Target, a globin from Limnobacter sp. CACIAM 66H1: MKSIRSFVAAIAIIMSIPLSAQAGSEKSLYEQLGGKESIRTVMDDFVVRLKADPRIGDQFAATNADRLASQLTDQVCEAAGGPCKYVGLDMKAAHAGMTITKAHFNALVEVLQVSMNAHSVPFDVQLEVLSMLAPMHRDVITVR

Starting binder, a nanobody of 112 residues: EVQLVESGGGLVQAGGSLRLSCVASGITLEWGIEAWYRQPPGNERDWVATIAFEVTMYADSVKGRFTVSRDNAKNTLYLQMNSLEPEDTATYYCWDVKNKIWGQGTLVTVSS

This is the structural model for those sequences.
């Protein structure tokens, strides 16, 4: 009888937010990034691109590349739910005395996206990583 | 309560233009990450465009024809669609990355 089909349809509409959508989020962002070694690979590439970028590279001219990549790796790893601990300065203190504009921040976002894309990070994972930057913009941008 | 409400869809001839709007309430879009997705009839939902802070990104199929933008004063995300093709026929959805909220969708039909 057709009524059995109606029961299934009604349940699907009301209660069944598809479990498949939830199953796609079972892995942590850390696991989706491929763990600490994969994060470090992306951060190494990111630091190289940052220092070479004509829009923002001068902000990093004196910065040790290996240390920056290591600190960024710990920061992303911890924020993504990984086992790492970021022990560097908070973002406000790390950027104290710098003149960081909105344009600098946007250039950094572009460079990070390019690095993640170059290392085949899935786009939805890239968006999650970029979303971690949203709460930082206030502490990083010193000039409006 | 967080809501995203799309509008601006409709029937348009191939080669035409439409501008979609997505009005947000309960959240502020400024300095956020928002995306447009579309679902063609009988197909899966596909990514179209993203605005992350002020950085815009586009699917290859729409690059050069579509422009995503945000008006922070109106708390509204836009998708300007030019040079429309029948393959652009779909229900278009806006998506807020932080809150993981979809809008209800707006139908765009491009006739040949």
């Amino acid at each position: 009888m057709k009524s059995i089909r109606s029961f299934v349809a009604a349940i699907a509409i009301i209660m069944s937010i598809p479990l498949s959508a939830q199953a796609g989020s079972e892995k942590s962002l850390y696991e989706q990034l491929g763990g600490k070694e994969s994060i470090r690979t992306v951060m190494d590439d990111f630091v190289v691109r940052l220092k070479a970028d004509p829009r923002i590279g001068d902000q990093f001219a004196a910065t040790n590349a290996d240390r920056l990549a290591s600190q960024l790796t710990d920061q992303v790893c911890e924020a993504a739910g990984g086992p790492c601990k970021y022990v560097g300065l908070d973002m406000k203190a790390a950027h104290a005395g710098m003149t960081i504009t909105k344009a600098h921040f946007n250039a950094l976002v572009e460079v990070l996206q390019v690095s993640m894309n170059a290392h085949s990070v899935p786009f939805d994972v890239q968006l999650e990583v970029l979303s971690m930057l949203a709460p930082m913009h206030r502490d990083v941008i010193t000039v409006r | 309560e967080v809501q995203l409400v799309e509008s601006g869809g409709g029937l348009v001839q191939a080669g035409g233009s439409l501008r979609l709007s997505c009005v947000a309430s309960g959240i502020t879009l400024e300095w956020g990450i928002e995306a447009w997705y579309r679902q063609p009839p009988g197909n899966e939902r596909d990514w179209v465009a993203t605005i992350a802070f002020e950085v815009t990104m586009y699917a290859d199929s729409v690059k050069g024809r579509f422009t995503v933008s945000r008006d922070n004063a109106k708390n509204t995300l836009y998708l300007q669609m030019n040079s429309l093709e029948p393959e652009d026929t779909a229900t278009y959805y806006c998506w807020d990355v932080k809150n993981k909220i979809w809008g209800q969708g707006t139908l765009v039909t491009v006739s040949s």

The site lay on a mostly helical face of the globin. With residues numbered sequentially along each chain, not by an antibody scheme, the binder's CDR2 placed F53 against a hydrophobic patch formed by target F105, V109, L133 and A134. Binder W31 and I33 in CDR1, W47 in the framework, T50, V55 and M57 in CDR2, and V97 in CDR3 covered the surrounding surface. Salt bridges joined binder E54 to target K102 and binder K100 to target E128.

Nothing here was measured; all structures and outcomes were computed. Each variant was made from, and compared with, the current lead, initially the starting binder.

## Variant 1: T50V/A52G/E54R/K100G

Binding after T50V/A52G/E54R/K100G was predicted to be far weaker, and the starting binder remained the lead. No reliable pose emerged, so any explanation was an inference. E54R put a positive charge where the binder had faced target K102, and K100G removed the partner of target E128, plausibly costing both salt bridges.

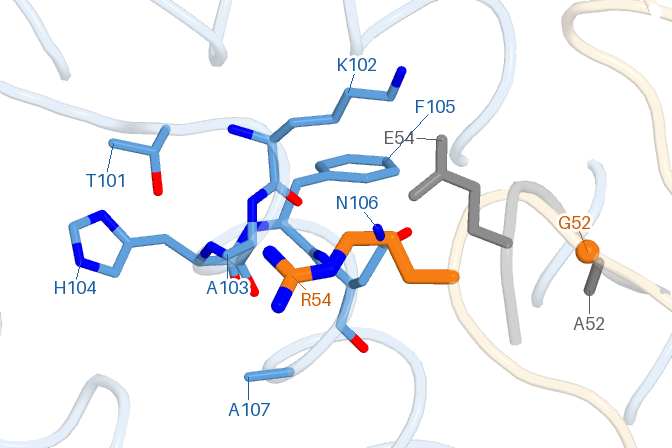
E54R and A52G laid onto the earlier pose near target K102 and N106, with old side chains gray, new ones orange and target residues blue. Dashes in these pictures mark polar contacts in a single prediction; the text counts only contacts that most of the models share.

## Variant 2: E34Q/T50I

In our computational screen, E34Q/T50I was predicted to strengthen binding, and it became the current lead. In CDR2, T50 had touched target L127, while the larger, nonpolar isoleucine also reached F123. Binder position 34 in CDR1 made no stable contact in either form, and W31 lost its contact with target K102. The added packing may have helped, but neither mutation was tested alone.

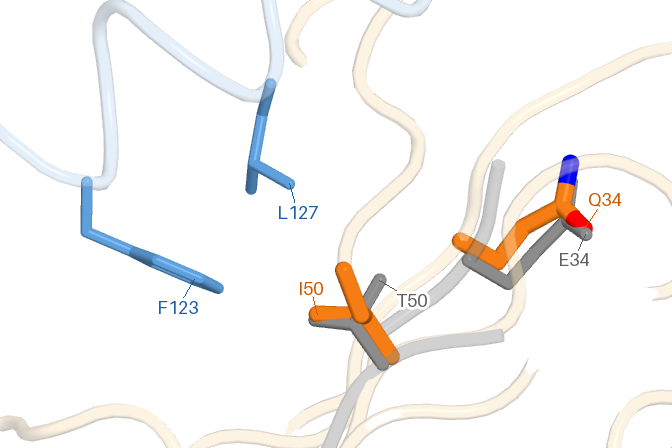
T50I and E34Q, with target F123 and L127.

## Variant 3: T56L/M57F

T56L/M57F was flagged for a predicted affinity gain, and both CDR2 mutations were carried forward. Binder F57 rested against target Q113, as methionine had, and position 56 engaged the target neither before nor after. A rigid ring has less freedom to lose on binding than methionine, but the contacts themselves did not explain the gain.

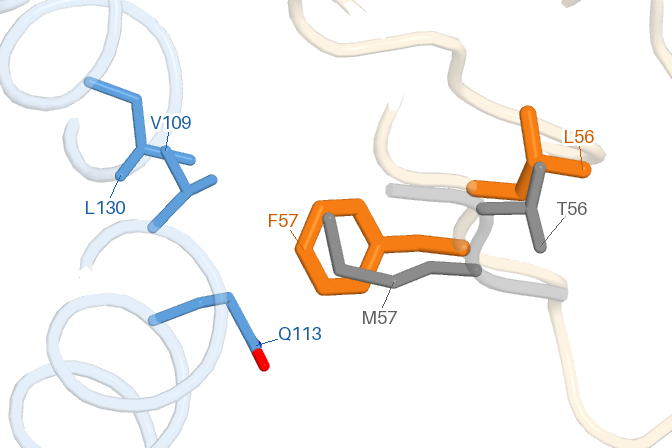
M57F and T56L, with target V109, Q113 and L130.

## Variant 4: T28S/E30D/I50T/K100R

Modelled binding after T28S/E30D/I50T/K100R was stronger, making this the current lead. In CDR3, R100 kept the salt bridge to target E128, using a broader charged group than lysine's. Restoring T50 gave up target F123 but retained L127. The mutated CDR1 positions, 28 and 30, made no lasting contact, although nearby W31 gained one with target F105. No single mutation could be credited, but isoleucine at position 50 was evidently dispensable.

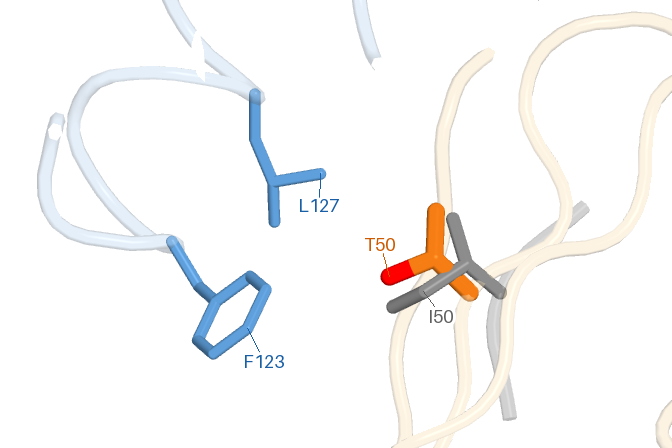
I50T, with target F123 and L127.

## Variant 5: T50S/E54Q

The screen predicted that T50S/E54Q would leave binding about the same, so the lead was kept. The smaller S50 only grazed target L127. Binder Q54 retained the hydrogen bond to target N106 but lost the packing and salt bridge with K102. That charge pair therefore seemed to contribute little, as often happens when water competes for both partners.

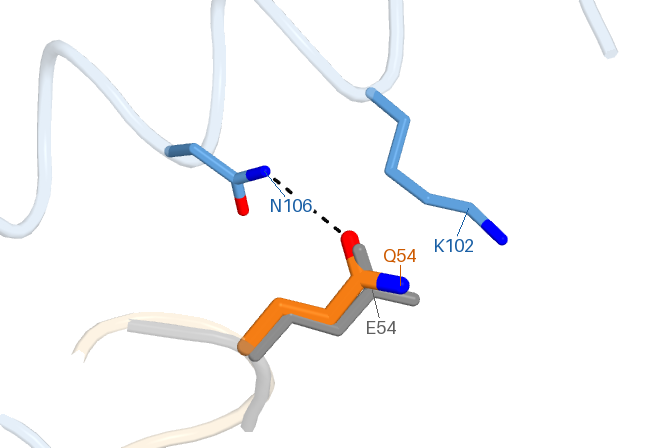
E54Q, with target K102 and N106.

## Variant 6: W47M/F53L

W47M/F53L drew a flag for a large predicted affinity loss and was dropped. Framework M47 still met target F123. In the lead, binder F53 had spanned target F105, V109, L130, L133 and A134, but leucine no longer reached L130 or L133. Binder F57 also exchanged target V109 and E110 for F123. Poorer filling of the hydrophobic patch was a likely cause, though W47M could have contributed.

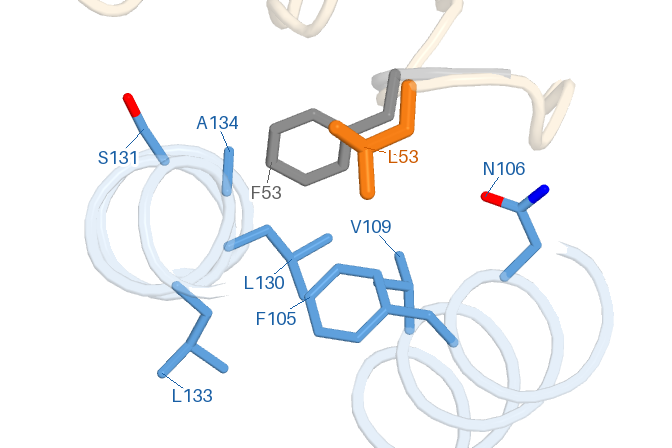
F53L, with target F105, V109, L130, L133 and A134.

## Variant 7: A52R/E54T/V97R/R100N

Binding after A52R/E54T/V97R/R100N was computed to be much weaker, and the lead stood. The complex could not be modelled with confidence. Binder A52 had sat at the edge of target V109 and L130, and V97 against target L127, so both arginines brought long, charged side chains to nonpolar surroundings. That mismatch, perhaps with the removal of both salt-bridging residues, may have caused the loss.

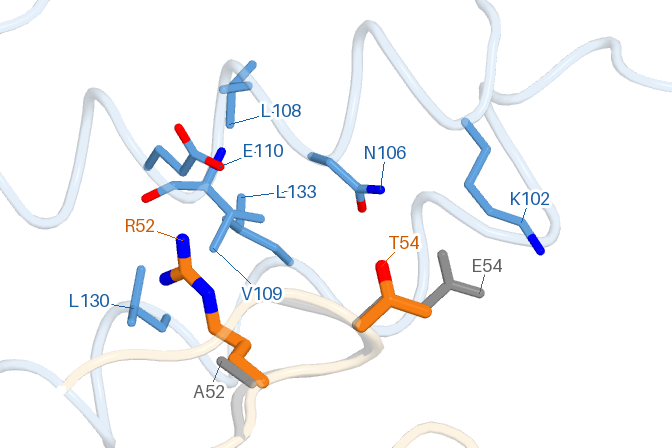
A52R and E54T laid onto the earlier pose, with target K102, N106, V109 and L130.

## Variant 8: T50D/A52V/E54D/R100Y

In the screen, T50D/A52V/E54D/R100Y was predicted to weaken binding greatly and was not kept. Binder D50 set a negative charge against nonpolar target L127, and V52 pressed on target V109 and L130, which alanine had only brushed. Binder D54 kept just the salt bridge to target K102, while Y100 scarcely reached target E128. New contacts appeared, including binder Y37 and W95 with target D124, but a poorly placed charge, crowding or the lost E128 bridge may have outweighed them.

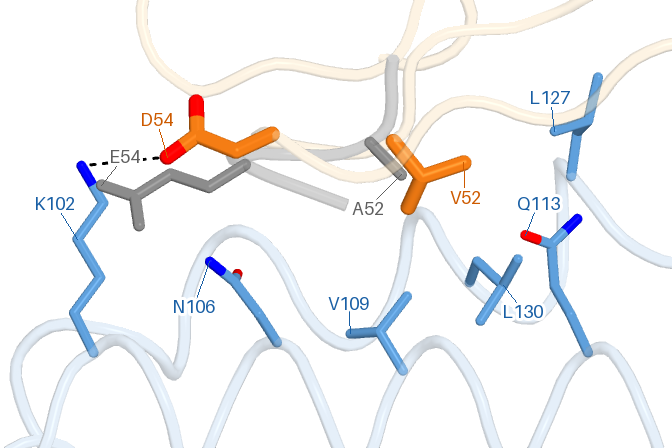
A52V and E54D, with target K102, N106, V109 and L130.

## Variant 9: S28D/D30S/A52V/R100K

The flag on S28D/D30S/A52V/R100K was a large predicted drop in affinity, leaving the lead unchanged. Binder positions 28 and 30 still made no stable contact, and K100 preserved the bridge to target E128. Binder V52 again pressed against target V109 and L130, while W31 lost target F105. Two large losses involving valine suggested that position 52 had little spare room, although neither variant isolated it.

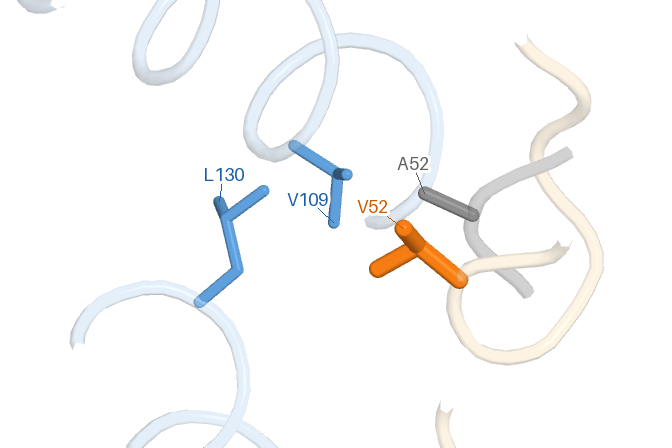
A52V, with target V109 and L130.

## Variant 10: A52Y/E54N

Predicted binding after A52Y/E54N was far weaker, and the variant was set aside. It yielded no dependable pose. A neutral amide at binder position 54 had been tolerated in variant 5, so suspicion fell mainly on tyrosine, probably too bulky for the space alanine had occupied beside target V109 and L130.

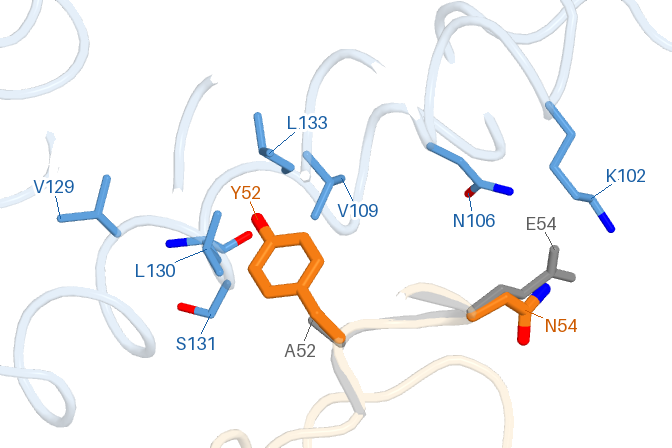
A52Y and E54N laid onto the earlier pose, with target K102, N106, V109 and L130.

## Variant 11: W47D/F53A

Our screen predicted much weaker binding for W47D/F53A, so neither mutation was retained. Binder D47 still lay against target F123, but A53 lost the whole hydrophobic patch and merely skimmed target N106. Binder F57 also lost target V109 and E110. As in variant 6, removing the ring at position 53 looked costly, though the accompanying framework mutation may have shared the blame.

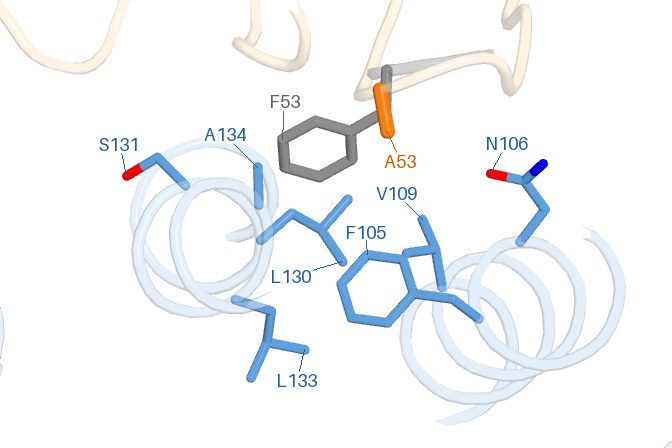
F53A, with target F105, N106, V109, L130, L133 and A134.

## Variant 12: W47N/F53Y

W47N/F53Y was flagged as a predicted gain in affinity and became the current lead. Binder Y53 kept all of phenylalanine's packing and added hydrogen bonds to the backbone of target L130, S131 and A134. Tyrosine seemed to suit this spot because its ring covered nonpolar side chains while its hydroxyl found polar partners along the helix.

Binder N47 maintained contact with target F123, framework Y37 gained packing and a hydrogen bond with target D124, and F57 traded target E110 for F123. The improvement thus could not be assigned to Y53 alone.

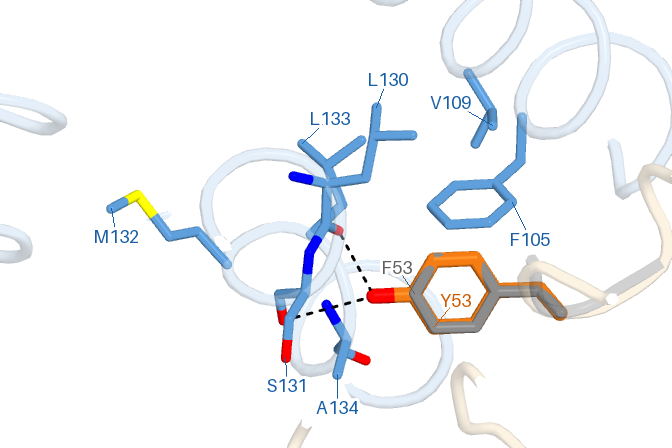
F53Y, with target F105, V109, L130, S131, L133 and A134.

## Variant 13: Y53V/V97W

Binding after Y53V/V97W was expected to be far weaker, and the lead held. Binder V53 left the hydrophobic patch and its backbone hydrogen bonds for target K102 and N106. In CDR3, W97 added target S131 to valine's contacts with L127 and E128. The pose shifted, pairing binder D30 with target K102 but separating binder W31 from target A134. The new contacts apparently could not replace those of tyrosine.

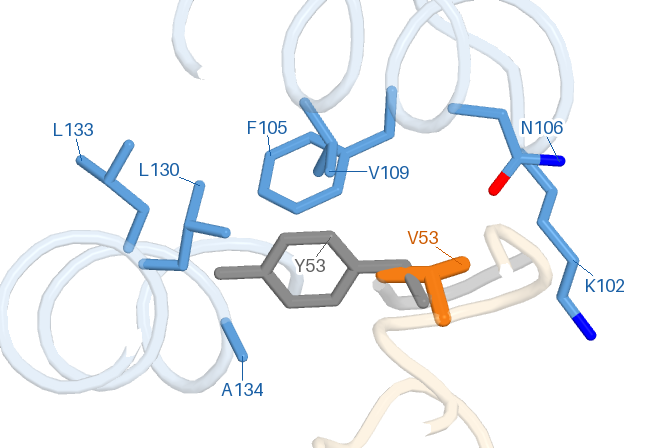
Y53V, with target K102, F105, N106, V109 and A134.

## Variant 14: N47F/Y53L

Computationally, N47F/Y53L weakened binding sharply, and it was discarded. Binder F47 touched target F123, like every residue tried there. Binder L53 retained only target F105 and A134, without the hydrogen bonds, and W31 lost its hold on those same residues. Leucine again appeared to be a poor substitute for an aromatic ring, despite being hydrophobic.

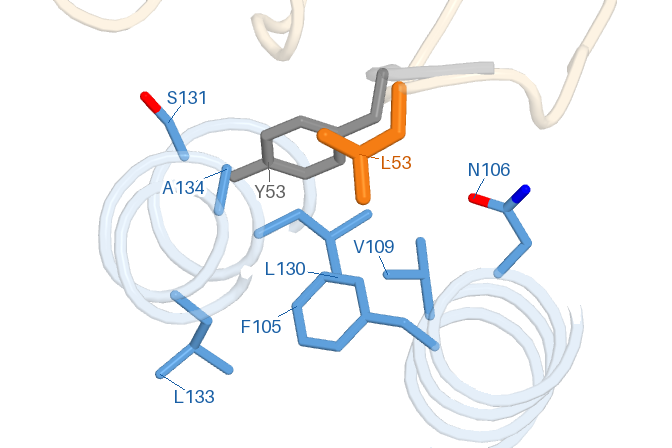
Y53L, with target F105, V109, L130, L133 and A134.

## Variant 15: T50I/Y53L/E54R/R100H

T50I/Y53L/E54R/R100H was flagged for a steep predicted affinity loss and went no further. No trustworthy pose was available to explain it. T50I had featured in an earlier gain, so the likelier causes were the missing ring at binder position 53, an arginine facing target K102, and a mostly neutral histidine opposite target E128.

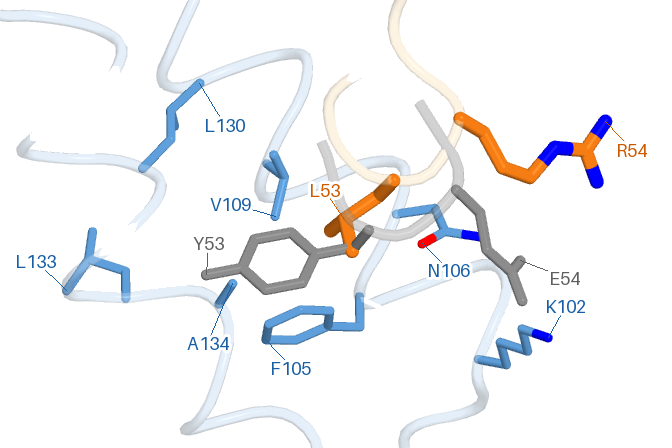
Y53L and E54R, with target K102, F105, N106, V109 and A134.

## Variant 16: Y53N/E54W

Modelled binding after Y53N/E54W was much weaker, and the lead stayed in place. Binder N53 made no stable contact. In a shifted pose, W54 lay against target F105, N106, A134 and H137 without glutamate's polar bonds, while binder W31 exchanged target F105 and A134 for R138. An aromatic residue next door seemingly could not stand in for Y53.

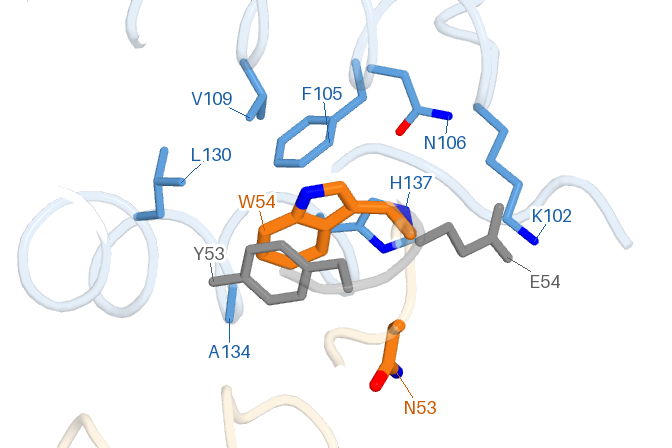
Y53N and E54W, with target K102, F105, N106, A134 and H137.

## The resulting design

The best design overall was variant 12: EVQLVESGGGLVQAGGSLRLSCVASGISLDWGIQAWYRQPPGNERDNVATIAYEVLFYADSVKGRFTVSRDNAKNTLYLQMNSLEPEDTATYYCWDVKNRIWGQGTLVTVSS

It carried T28S/E30D/E34Q/W47N/F53Y/T56L/M57F/K100R, with position 50 back at threonine. It was predicted to bind far better than the starting nanobody, and its interface was modelled with confidence.

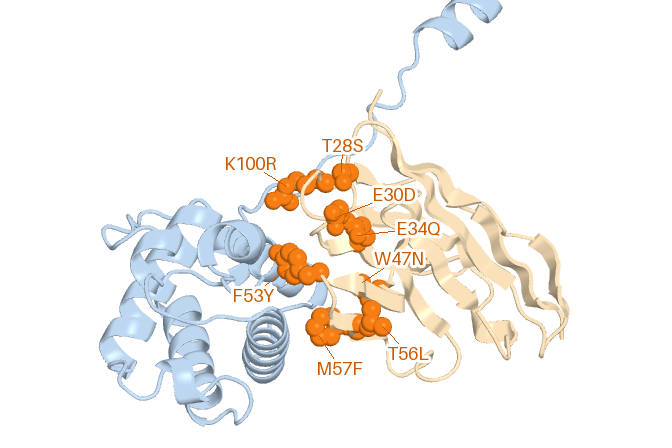
The whole final complex, with the target pale blue, the binder pale orange and side chains that differ from the start as orange spheres.

Above all, the predictions favored an aromatic residue at binder position 53 to cover target F105, V109, L130, L133 and A134, preferably tyrosine, which also bonded to the backbone. Beside it, they favored a small alanine at 52 and glutamate at 54 facing target K102 and N106, with glutamine tolerated. Every lead kept a positive residue at 100 opposite target E128, latterly arginine.

Binder W31, I33, Y37 and V55 supported the final interface but were never varied. Binder F57 covered target Q113 and F123, and the compact, uncharged T50 and V97 covered target L127. Position 47 did not need its tryptophan.

Because mutations always came in groups, the warnings remained inferences. The predictions argued against losing the ring at binder position 53, enlarging 52, placing a positive charge opposite target K102, or setting charged side chains against target L127.